# Tuning an antibody Fv against a bacterial GIY-YIG domain protein

The surface this Fv covers is a mostly helical stretch of a bacterial GIY-YIG domain-containing protein. It runs from a glutamate-rich helix, through a short loop carrying a tryptophan, into a second helix that displays a tyrosine among lysines.

Target sequence: MTWFIYLAKGKDKSLYTGITTNIKRREKEHNFDNKLGSKSLRAKRPVKIVYSELYNNQSEAREREIEIKSWKRKYKLKLIEGNNGFTRKFSSENVPGP

Starting Fv: VH: EVKLEESGGGLVQPGGSMKLSCAASGFSSRRPRMDWVRQSPEKGLEWVAEIPHVFSDIAIHYAESVKGRFTVSRDDSKSSVYLQMNSLRAEDTGIYYCSGVGFLYWGQGTLVTVSA VL: QVVLTQSPGIMSASPGEKVTITCSASSSVSELYWFQQKPGTSPKLWIYSASNLVSGVPARFRGSGSGTSYSLTISRMEAEDAATYYCQQHSDDTITFGGGTKLEIK

Folding the sequences together gives this model.
């Protein structure tokens, strides 16, 4: 079953990391559903999902969610900018060494 | 299966240098965030350094206590990350862990003892 | 620099007792993680984002809190839960850990 990790941006420019099976449904829930939407995003409507990644299962999406939640804001912004919306940018990063 | 394995610890005199390695395997094709964390009886758990992500143009962060003395590096061809430690002090003594995927995975740790 | 204060430092509980461990932050934090560590082993991520259990963590564990006040609760203490628990915060500047709470079984 396909799972997505996503970054949502609130009106105040704050970023929220989550996972879902359906991006469009989840965005609607955050904006319009006081039971299913995030309580933390309720005061920050309108909310827009600005980045997503595909995974084969919930476990992989959960691991990525844990990782991205640990990131500083500037890294999350870089991820959004580098993907130019939903286009994933692949790059190889090498650290200094031999 | 994700595995992290630290190595390179041992006994070193104050003012000396040491390089720690962390061999990482079992991750997907992407390069996850990784960090160095140390633990001692006096200070408990202490974050040491961030290991670079895919975003190479973002500055690497170090704990203030090690800034200027420690350097992190990453060699993706060897699936390894490193911690170069210079000008070592007694307070740098502890177990050094590498941790991955937002602190989800941890190695077994390698002991560094800085003593005259 | 965000300082995390855990309380109590050490506690004992009998099997079946409810256990609550607290973590107080000197200022509001963006993320709060909990780790379990047993002697001679590495820390294990136990709870992420204040309340989400890591896969494989028993359902008797619960995390809660927001802002500056967080807690980890065990509904019914088991012998295997004896360990040291650490909270960890992520802010834009730093990552810091609490001093730990050593939980012993009676």
């Amino acid at each position: 079953m396909t799972w997505f990790i996503y970054l949502a941006k609130g009106k105040d420019k704050s970023l929220y990391t989550g996972i879902t099976t359906n991006i469009k449904r989840r965005e609607k829930e955050h904006n319009f559903d006081n039971k299913l939407g995030s309580k933390s995003l309720r005061a920050k409507r309108p909310v827009k999902i600005v980045y997503s990644e595909l995974y084969n299962n919930q476990s992989e999406a959960r691991e990525r969610e844990i990782e991205i939640k640990s990131w500083k804001r500037k890294y999350k912004l870089k991820l959004i900018e580098g993907n130019n919306g939903f286009t994933r940018k692949f790059s190889s990063e090498n650290v200094p060494g031999p | 299966e994700v595995k992290l394995e630290e190595s390179g610890g041992g006994l070193v005199q104050p003012g000396g240098s040491m390089k720690l390695s962390c061999a990482a395997s079992g991750f997907s094709s992407r390069r996850p965030r990784m960090d160095w964390v140390r633990q001692s009886p006096e200070k408990g758990l202490e974050w040491v350094a961030e290991i670079p992500h895919v975003f190479s143009d973002i500055a690497i962060h170090y704990a203030e206590s090690v800034k200027g003395r420690f350097t992190v590096s990453r060699d993706d061809s060897k699936s390894s990350v490193y911690l170069q430690m210079n000008s070592l002090r007694a307070e740098d003594t502890g177990i050094y862990y590498c941790s991955g995927v937002g602190f989800l995975y941890w190695g077994q740790g390698t002991l560094v003892t800085v003593s005259a | 620099q965000v300082v995390l204060t855990q309380s109590p430092g050490i506690m004992s509980a009998s099997p079946g007792e409810k256990v609550t461990i607290t973590c107080s932050a000197s200022s509001s934090v963006s993320e709060l993680y909990w780790f379990q560590q047993k002697p001679g082993t590495s820390p294990k991520l136990w709870i992420y984002s204040a309340s989400n259990l890591v896969s494989g963590v028993p359902a008797r564990f619960r995390g809660s809190g927001s802002g500056t006040s967080y807690s980890l609760t065990i509904s019914r203490m088991e012998a295997e839960d004896a360990a040291t628990y650490y909270c960890q915060q992520h802010s834009d500047d730093t990552i810091t850990f609490g001093g730990g709470t050593k939980l012993e079984i009676k």

Binder residues carry H: for the heavy chain or L: for the light chain, and target residues have no prefix. Numbering is sequential along each chain and follows no antibody scheme. All structures and outcomes here are computed, so each verdict comes from a prediction rather than an experiment.

Each mutant is built on and compared with the reference, meaning the best design so far.

## 1. H:F55N

With H:F55N in place, the Fv is predicted to bind more tightly, so this mutant becomes the reference. H:Phe55 in CDR-H2 lies against Trp71, Lys78 and Leu79, whereas the asparagine only grazes Pro98.

The pose also shifts. H:Arg33 settles against Ser70 and H:Val54 against Tyr75, while H:Glu50 and H:Ile58 lose their contacts with Tyr75 and H:Asp57 loses its salt bridge to Lys78. The gain may come from this reseating, since the asparagine's own contact hardly explains it.

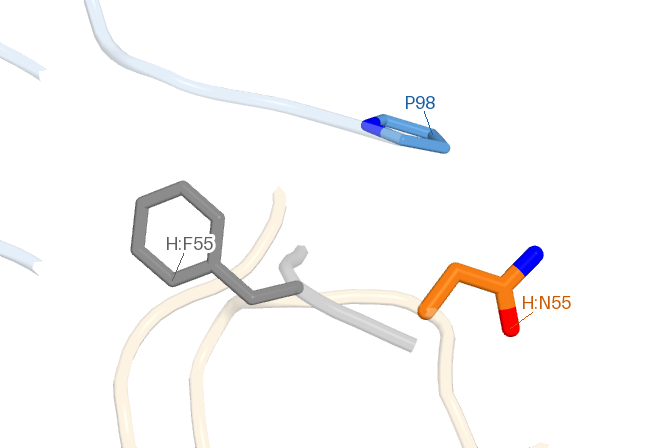
H:F55N near Pro98, with the old binder laid onto the new pose, the old side chain in gray, the new one in orange and the target in blue. Each close-up shows one of several predicted models, with close polar atoms joined by dashes; the text counts only contacts that most of the models share.

## 2. H:S56G

There is reason to expect that H:S56G weakens binding, and it is dropped. Neither residue at this CDR-H2 position holds a lasting contact with the target. However, H:His53 comes off Trp71 and Tyr75, and H:Arg33 stops resting on Ser70, although L:Tyr33 gains a hydrogen bond to the Ile66 backbone. Glycine's flexibility may unsettle the loop.

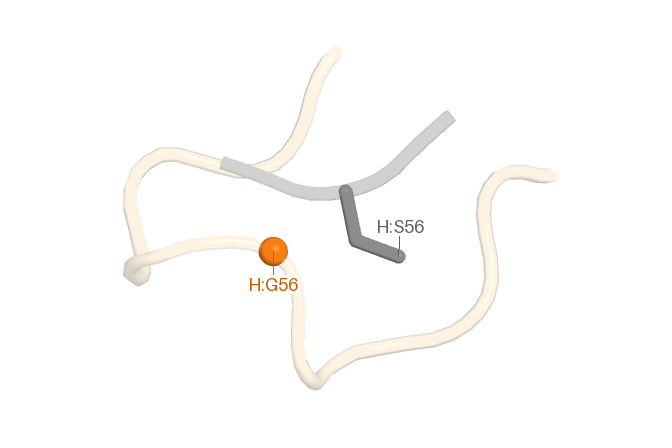
H:S56G, with no target residue close enough to draw.

## 3. L:T94S

For L:T94S, predicted binding is on par with the reference, so threonine stays. This CDR-L3 position makes no persistent target contact in either form, which probably explains why removing a methyl group matters little.

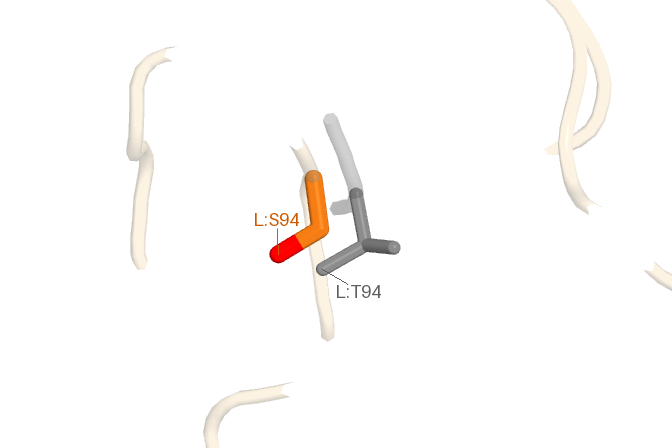
L:T94S, with no target residue within drawing range.

## 4. H:H53K

H:H53K is one to drop, with far worse predicted binding. H:His53 in CDR-H2 sits against Trp71 and Tyr75. The lysine instead lies on Pro98, and their backbones share a hydrogen bond.

H:Asp57 regains its Lys78 salt bridge and H:Ile58 picks up Tyr75 and Pro98, but H:Arg33 loses its hydrogen bonds to Glu67 and Ser70, along with its packing against Ser70. A flexible cation is plausibly a poor replacement for a ring beside these aromatics, and the disturbance appears to reach CDR-H1.

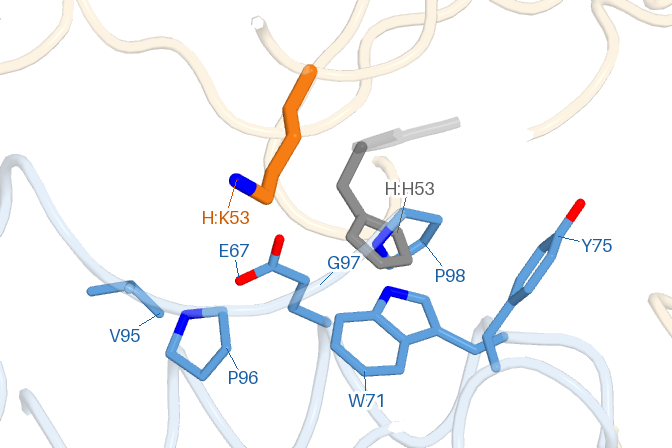
H:H53K with Glu67, Trp71, Tyr75 and the stretch from Val95 to Pro98.

## 5. H:V101E

In the prediction, H:V101E seems to bind less strongly than the reference, so valine stays. H:Val101 in CDR-H3 nestles against Glu63 and Glu67. Glutamate gives up that fit and puts a negative charge beside Glu63, making repulsion the likely cause.

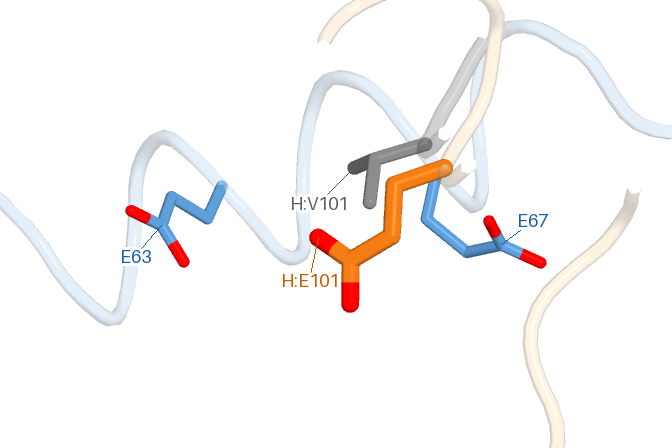
H:V101E beside Glu63 and Glu67.

## 6. H:P52L

My reading of the prediction is that H:P52L strengthens binding, and it joins H:F55N in the reference. Proline at this CDR-H2 position only brushes Tyr75, while leucine presses against both Trp71 and Tyr75.

H:Glu50 now touches and hydrogen-bonds to Tyr75, and H:Val54 reaches Trp71. In exchange, H:His53 leaves both rings and H:Val101 leaves Glu67. The longer hydrophobic side chain appears to take over from the histidine and cover the aromatic patch more effectively.

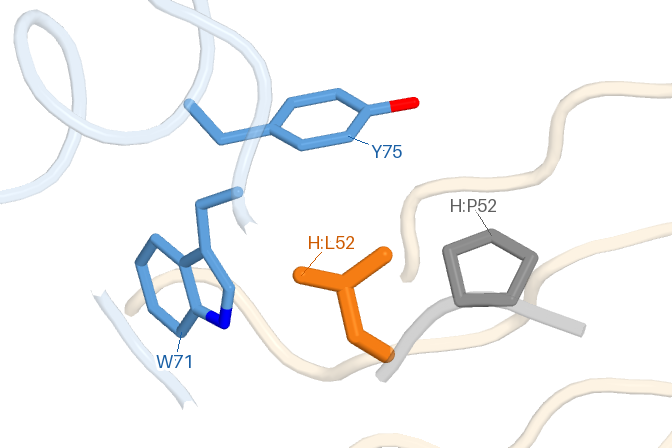
H:P52L with Trp71 and Tyr75.

## 7. L:D93E

Once L:D93E is introduced, the Fv is predicted to bind as before, and the reference stands. Both acids at this CDR-L3 position merely skim Lys72, so the extra methylene buys no salt bridge.

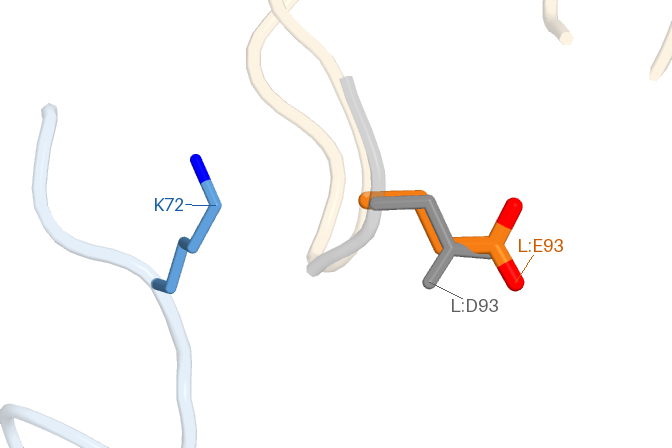
L:D93E next to Lys72.

## 8. H:R33P

H:R33P can be expected to make binding weaker and is discarded. H:Arg33 in CDR-H1 lies against Glu67 and Ser70, hydrogen-bonds to Glu67 through its own backbone, and also bonds to the Ser70 backbone.

Proline keeps only the packing against Glu67. It has neither a backbone NH nor a side-chain donor, which likely accounts for the loss. A new contact between L:Tyr33 and Ser70 does not make up for it.

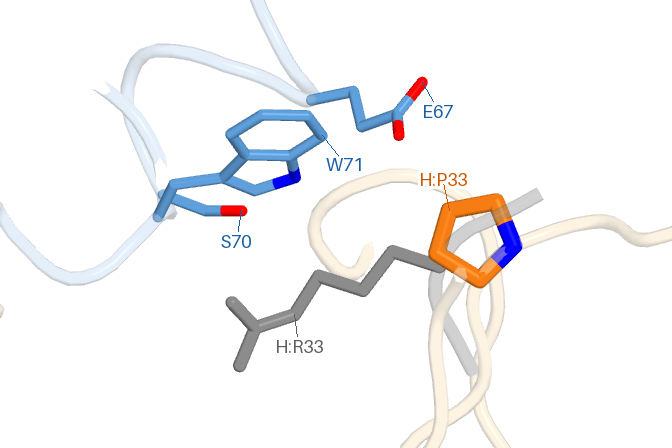
H:R33P with Glu67, Ser70 and Trp71.

## 9. H:S28T

Computed binding for H:S28T is level with the reference, so it is not carried forward. The CDR-H1 serine lightly touches Glu60 and Glu63, whereas threonine makes a main-chain hydrogen bond with the Gly97 backbone. Gly97 is near the end of the target chain, where mobility may make such a bond worth little.

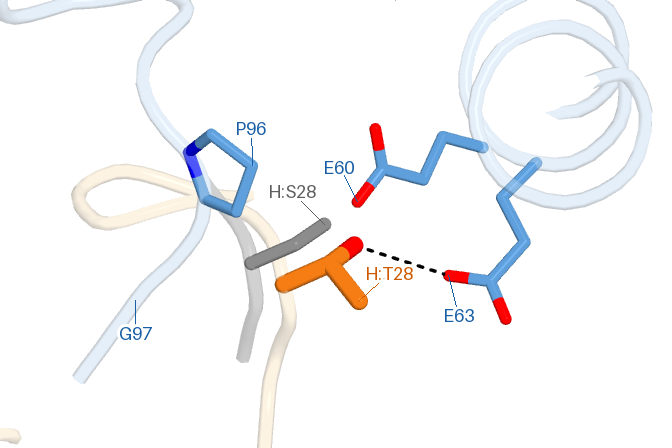
H:S28T with Glu60, Glu63, Pro96 and Gly97.

## 10. L:E31Y

L:E31Y is a discard, as it is modelled to bind worse. L:Glu31 in CDR-L1 rests against Lys69 and forms a salt bridge with it. Tyrosine makes only glancing contact with Leu15, Thr17, Lys69 and Lys76, and L:Ser49 loses its hydrogen bond to Lys69. The neutral ring apparently cannot replace the charge pairing.

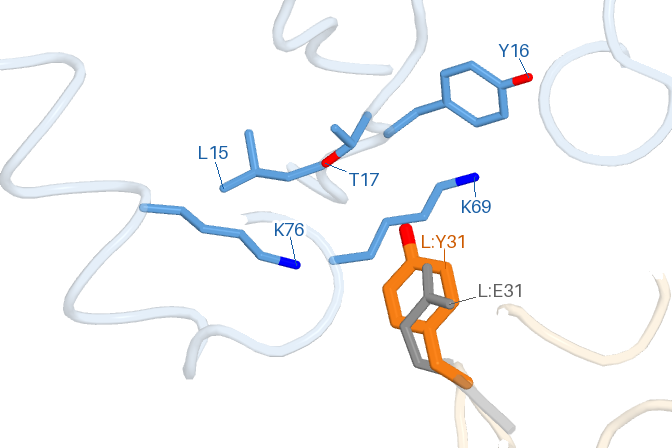
L:E31Y among Leu15, Tyr16, Thr17, Lys69 and Lys76.

## 11. H:R31Y

As modelled, H:R31Y appears to bind about as strongly as the reference, which is retained. Neither side chain at this CDR-H1 position engages the target consistently, so even a change of charge and shape seems to have little to act on.

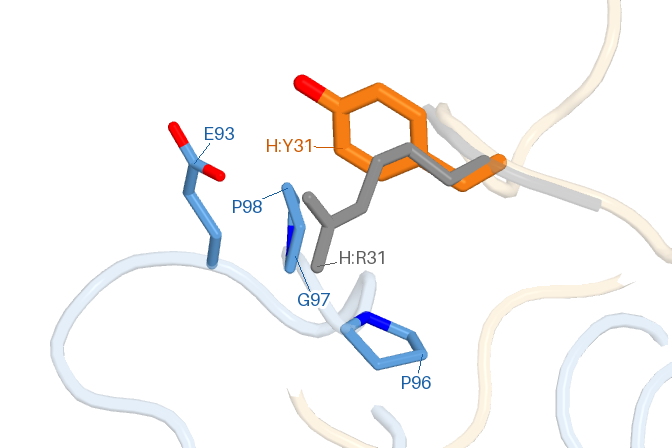
H:R31Y with Glu93, Pro96, Gly97 and Pro98.

## 12. H:L52Y

My expectation is that H:L52Y leaves binding about unchanged, and leucine stays. Tyrosine keeps the packing against Trp71 and Tyr75 and adds a hydrogen bond to the Lys72 backbone.

Elsewhere, H:Arg33 gains a hydrogen bond to Ser70, H:His61 meets Tyr75 and L:Tyr48 packs against Glu65. On the other side of the trade, H:Glu50 lets go of Tyr75 and H:Asn55 loses the contact it has with Leu79 in the current reference. Covering the aromatic pair, which both residues do, is probably what counts.

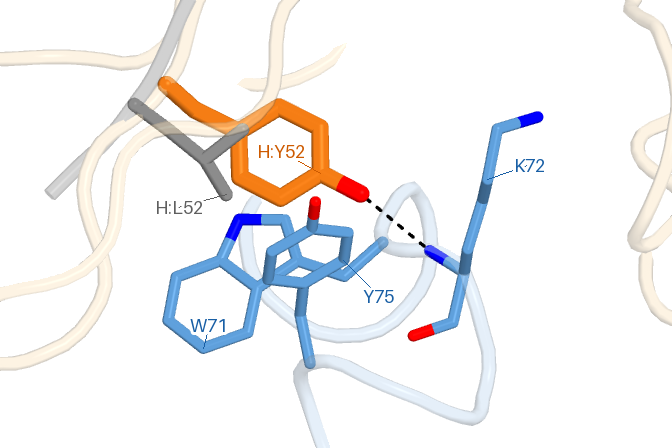
H:L52Y with Trp71, Lys72 and Tyr75.

## 13. L:Y48L

With L:Y48L, the Fv is computed to bind much as before, so the reference holds. This framework tyrosine hydrogen-bonds to Glu65 and leans on Ile66 and Lys69, which leucine scarcely reaches.

L:Tyr33 also loses its bond to Ile66, and L:Ser49 comes away from Lys69. Meanwhile H:Ser28 gains a hydrogen bond to Glu63 and H:Val101 returns to Glu67, so the heavy chain may be compensating.

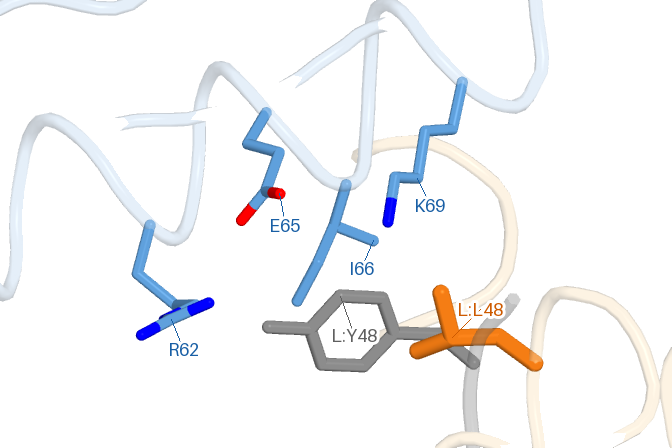
L:Y48L with Arg62, Glu65, Ile66 and Lys69.

## 14. L:Y33Q

L:Y33Q is expected to make binding neither stronger nor weaker, and it is not kept. L:Tyr33 in CDR-L1 hydrogen-bonds to the backbones of Ile66 and Ser70, while glutamine finds no stable partner on the target. The contacts do not explain why this loss is tolerated.

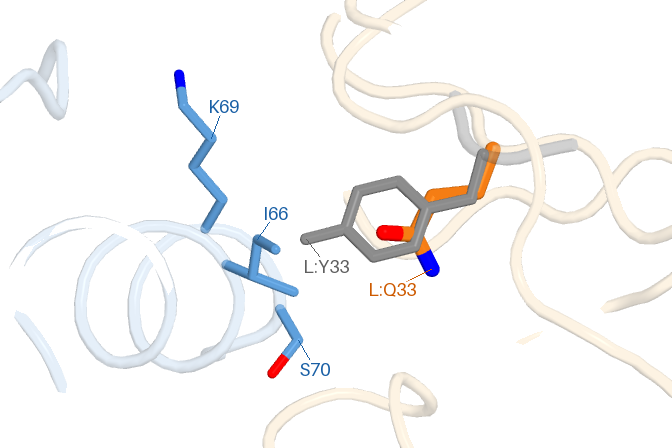
L:Y33Q with Ile66, Lys69 and Ser70.

## 15. H:D57Q

Predicted binding for H:D57Q roughly matches the reference, so aspartate stays. In the current reference, this CDR-H2 residue forms a salt bridge with Lys78, and glutamine gives that up without a replacement. The ion pair may be worth little once the cost of shedding water is paid.

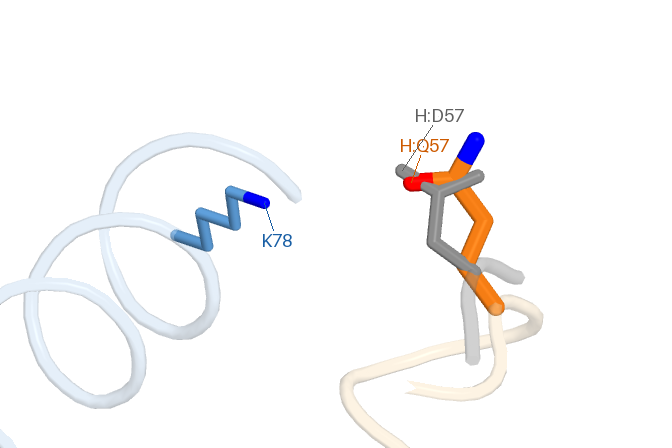
H:D57Q near Lys78.

## 16. H:R33L

H:R33L gets dropped, since its modelled binding is worse. Leucine keeps both the packing and the backbone hydrogen bond with Glu67, but it loses Ser70, and H:Glu50 disengages from Tyr75.

Proline and leucine both fall short here, so a backbone NH alone seems insufficient. What they share is the loss of arginine's hold on Ser70 and of its positive charge near Glu67.

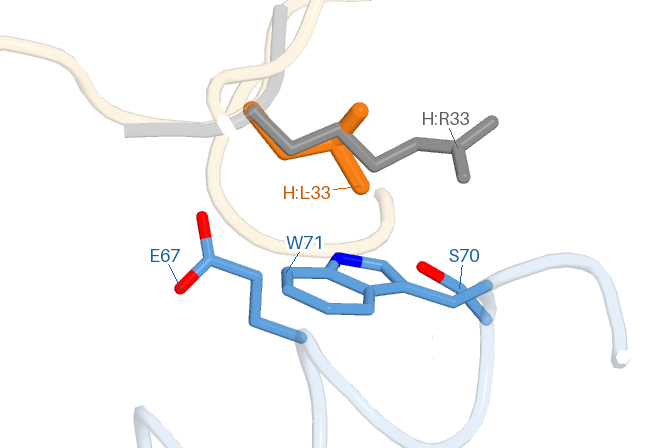
H:R33L with Glu67, Ser70 and Trp71.

## The resulting design

The best design overall is H:F55N+H:P52L. It is predicted to bind far better than the starting Fv, and its interface is modelled with confidence.

Final sequence: VH: EVKLEESGGGLVQPGGSMKLSCAASGFSSRRPRMDWVRQSPEKGLEWVAEILHVNSDIAIHYAESVKGRFTVSRDDSKSSVYLQMNSLRAEDTGIYYCSGVGFLYWGQGTLVTVSA VL: QVVLTQSPGIMSASPGEKVTITCSASSSVSELYWFQQKPGTSPKLWIYSASNLVSGVPARFRGSGSGTSYSLTISRMEAEDAATYYCQQHSDDTITFGGGTKLEIK

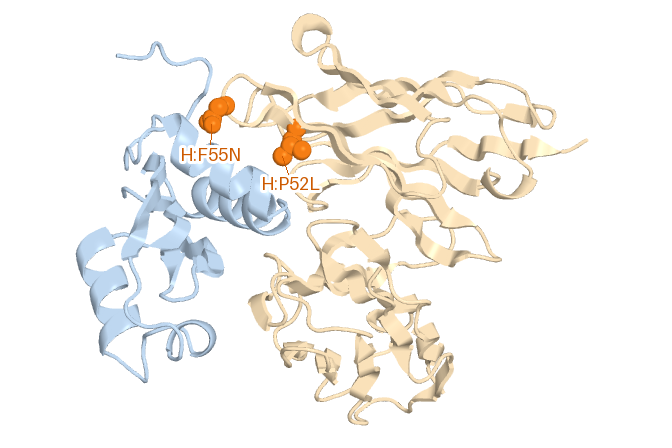
The whole final complex, with the target in pale blue, the binder in pale orange and the H:F55N+H:P52L side chains as orange spheres.

## What this target wants from a binder

The predictions favor hydrophobic cover over Trp71 and Tyr75. Leucine or tyrosine at H:52 supplies it, with H:Val54 alongside. At H:55 they prefer asparagine to phenylalanine. In the final model, that asparagine touches Leu79 and hydrogen-bonds to Asn83 and the Lys78 backbone, though these contacts are absent when it is first introduced.

Along the glutamate-rich helix, they favor arginine at H:33 to span Glu67 and Ser70, a neutral residue such as valine at H:101 beside Glu63, and an acid at L:31 to pair with Lys69. The polar contacts of L:Tyr33, L:Tyr48 and H:Asp57 look dispensable one at a time, and the substitutions tried at H:28, H:31, L:93 and L:94 make little predicted difference.

They argue against a negative charge at H:101, proline or leucine at H:33, tyrosine at L:31 and glycine at H:56. The largest predicted penalty comes from lysine at H:53, tested while the histidine there still covers the aromatic patch.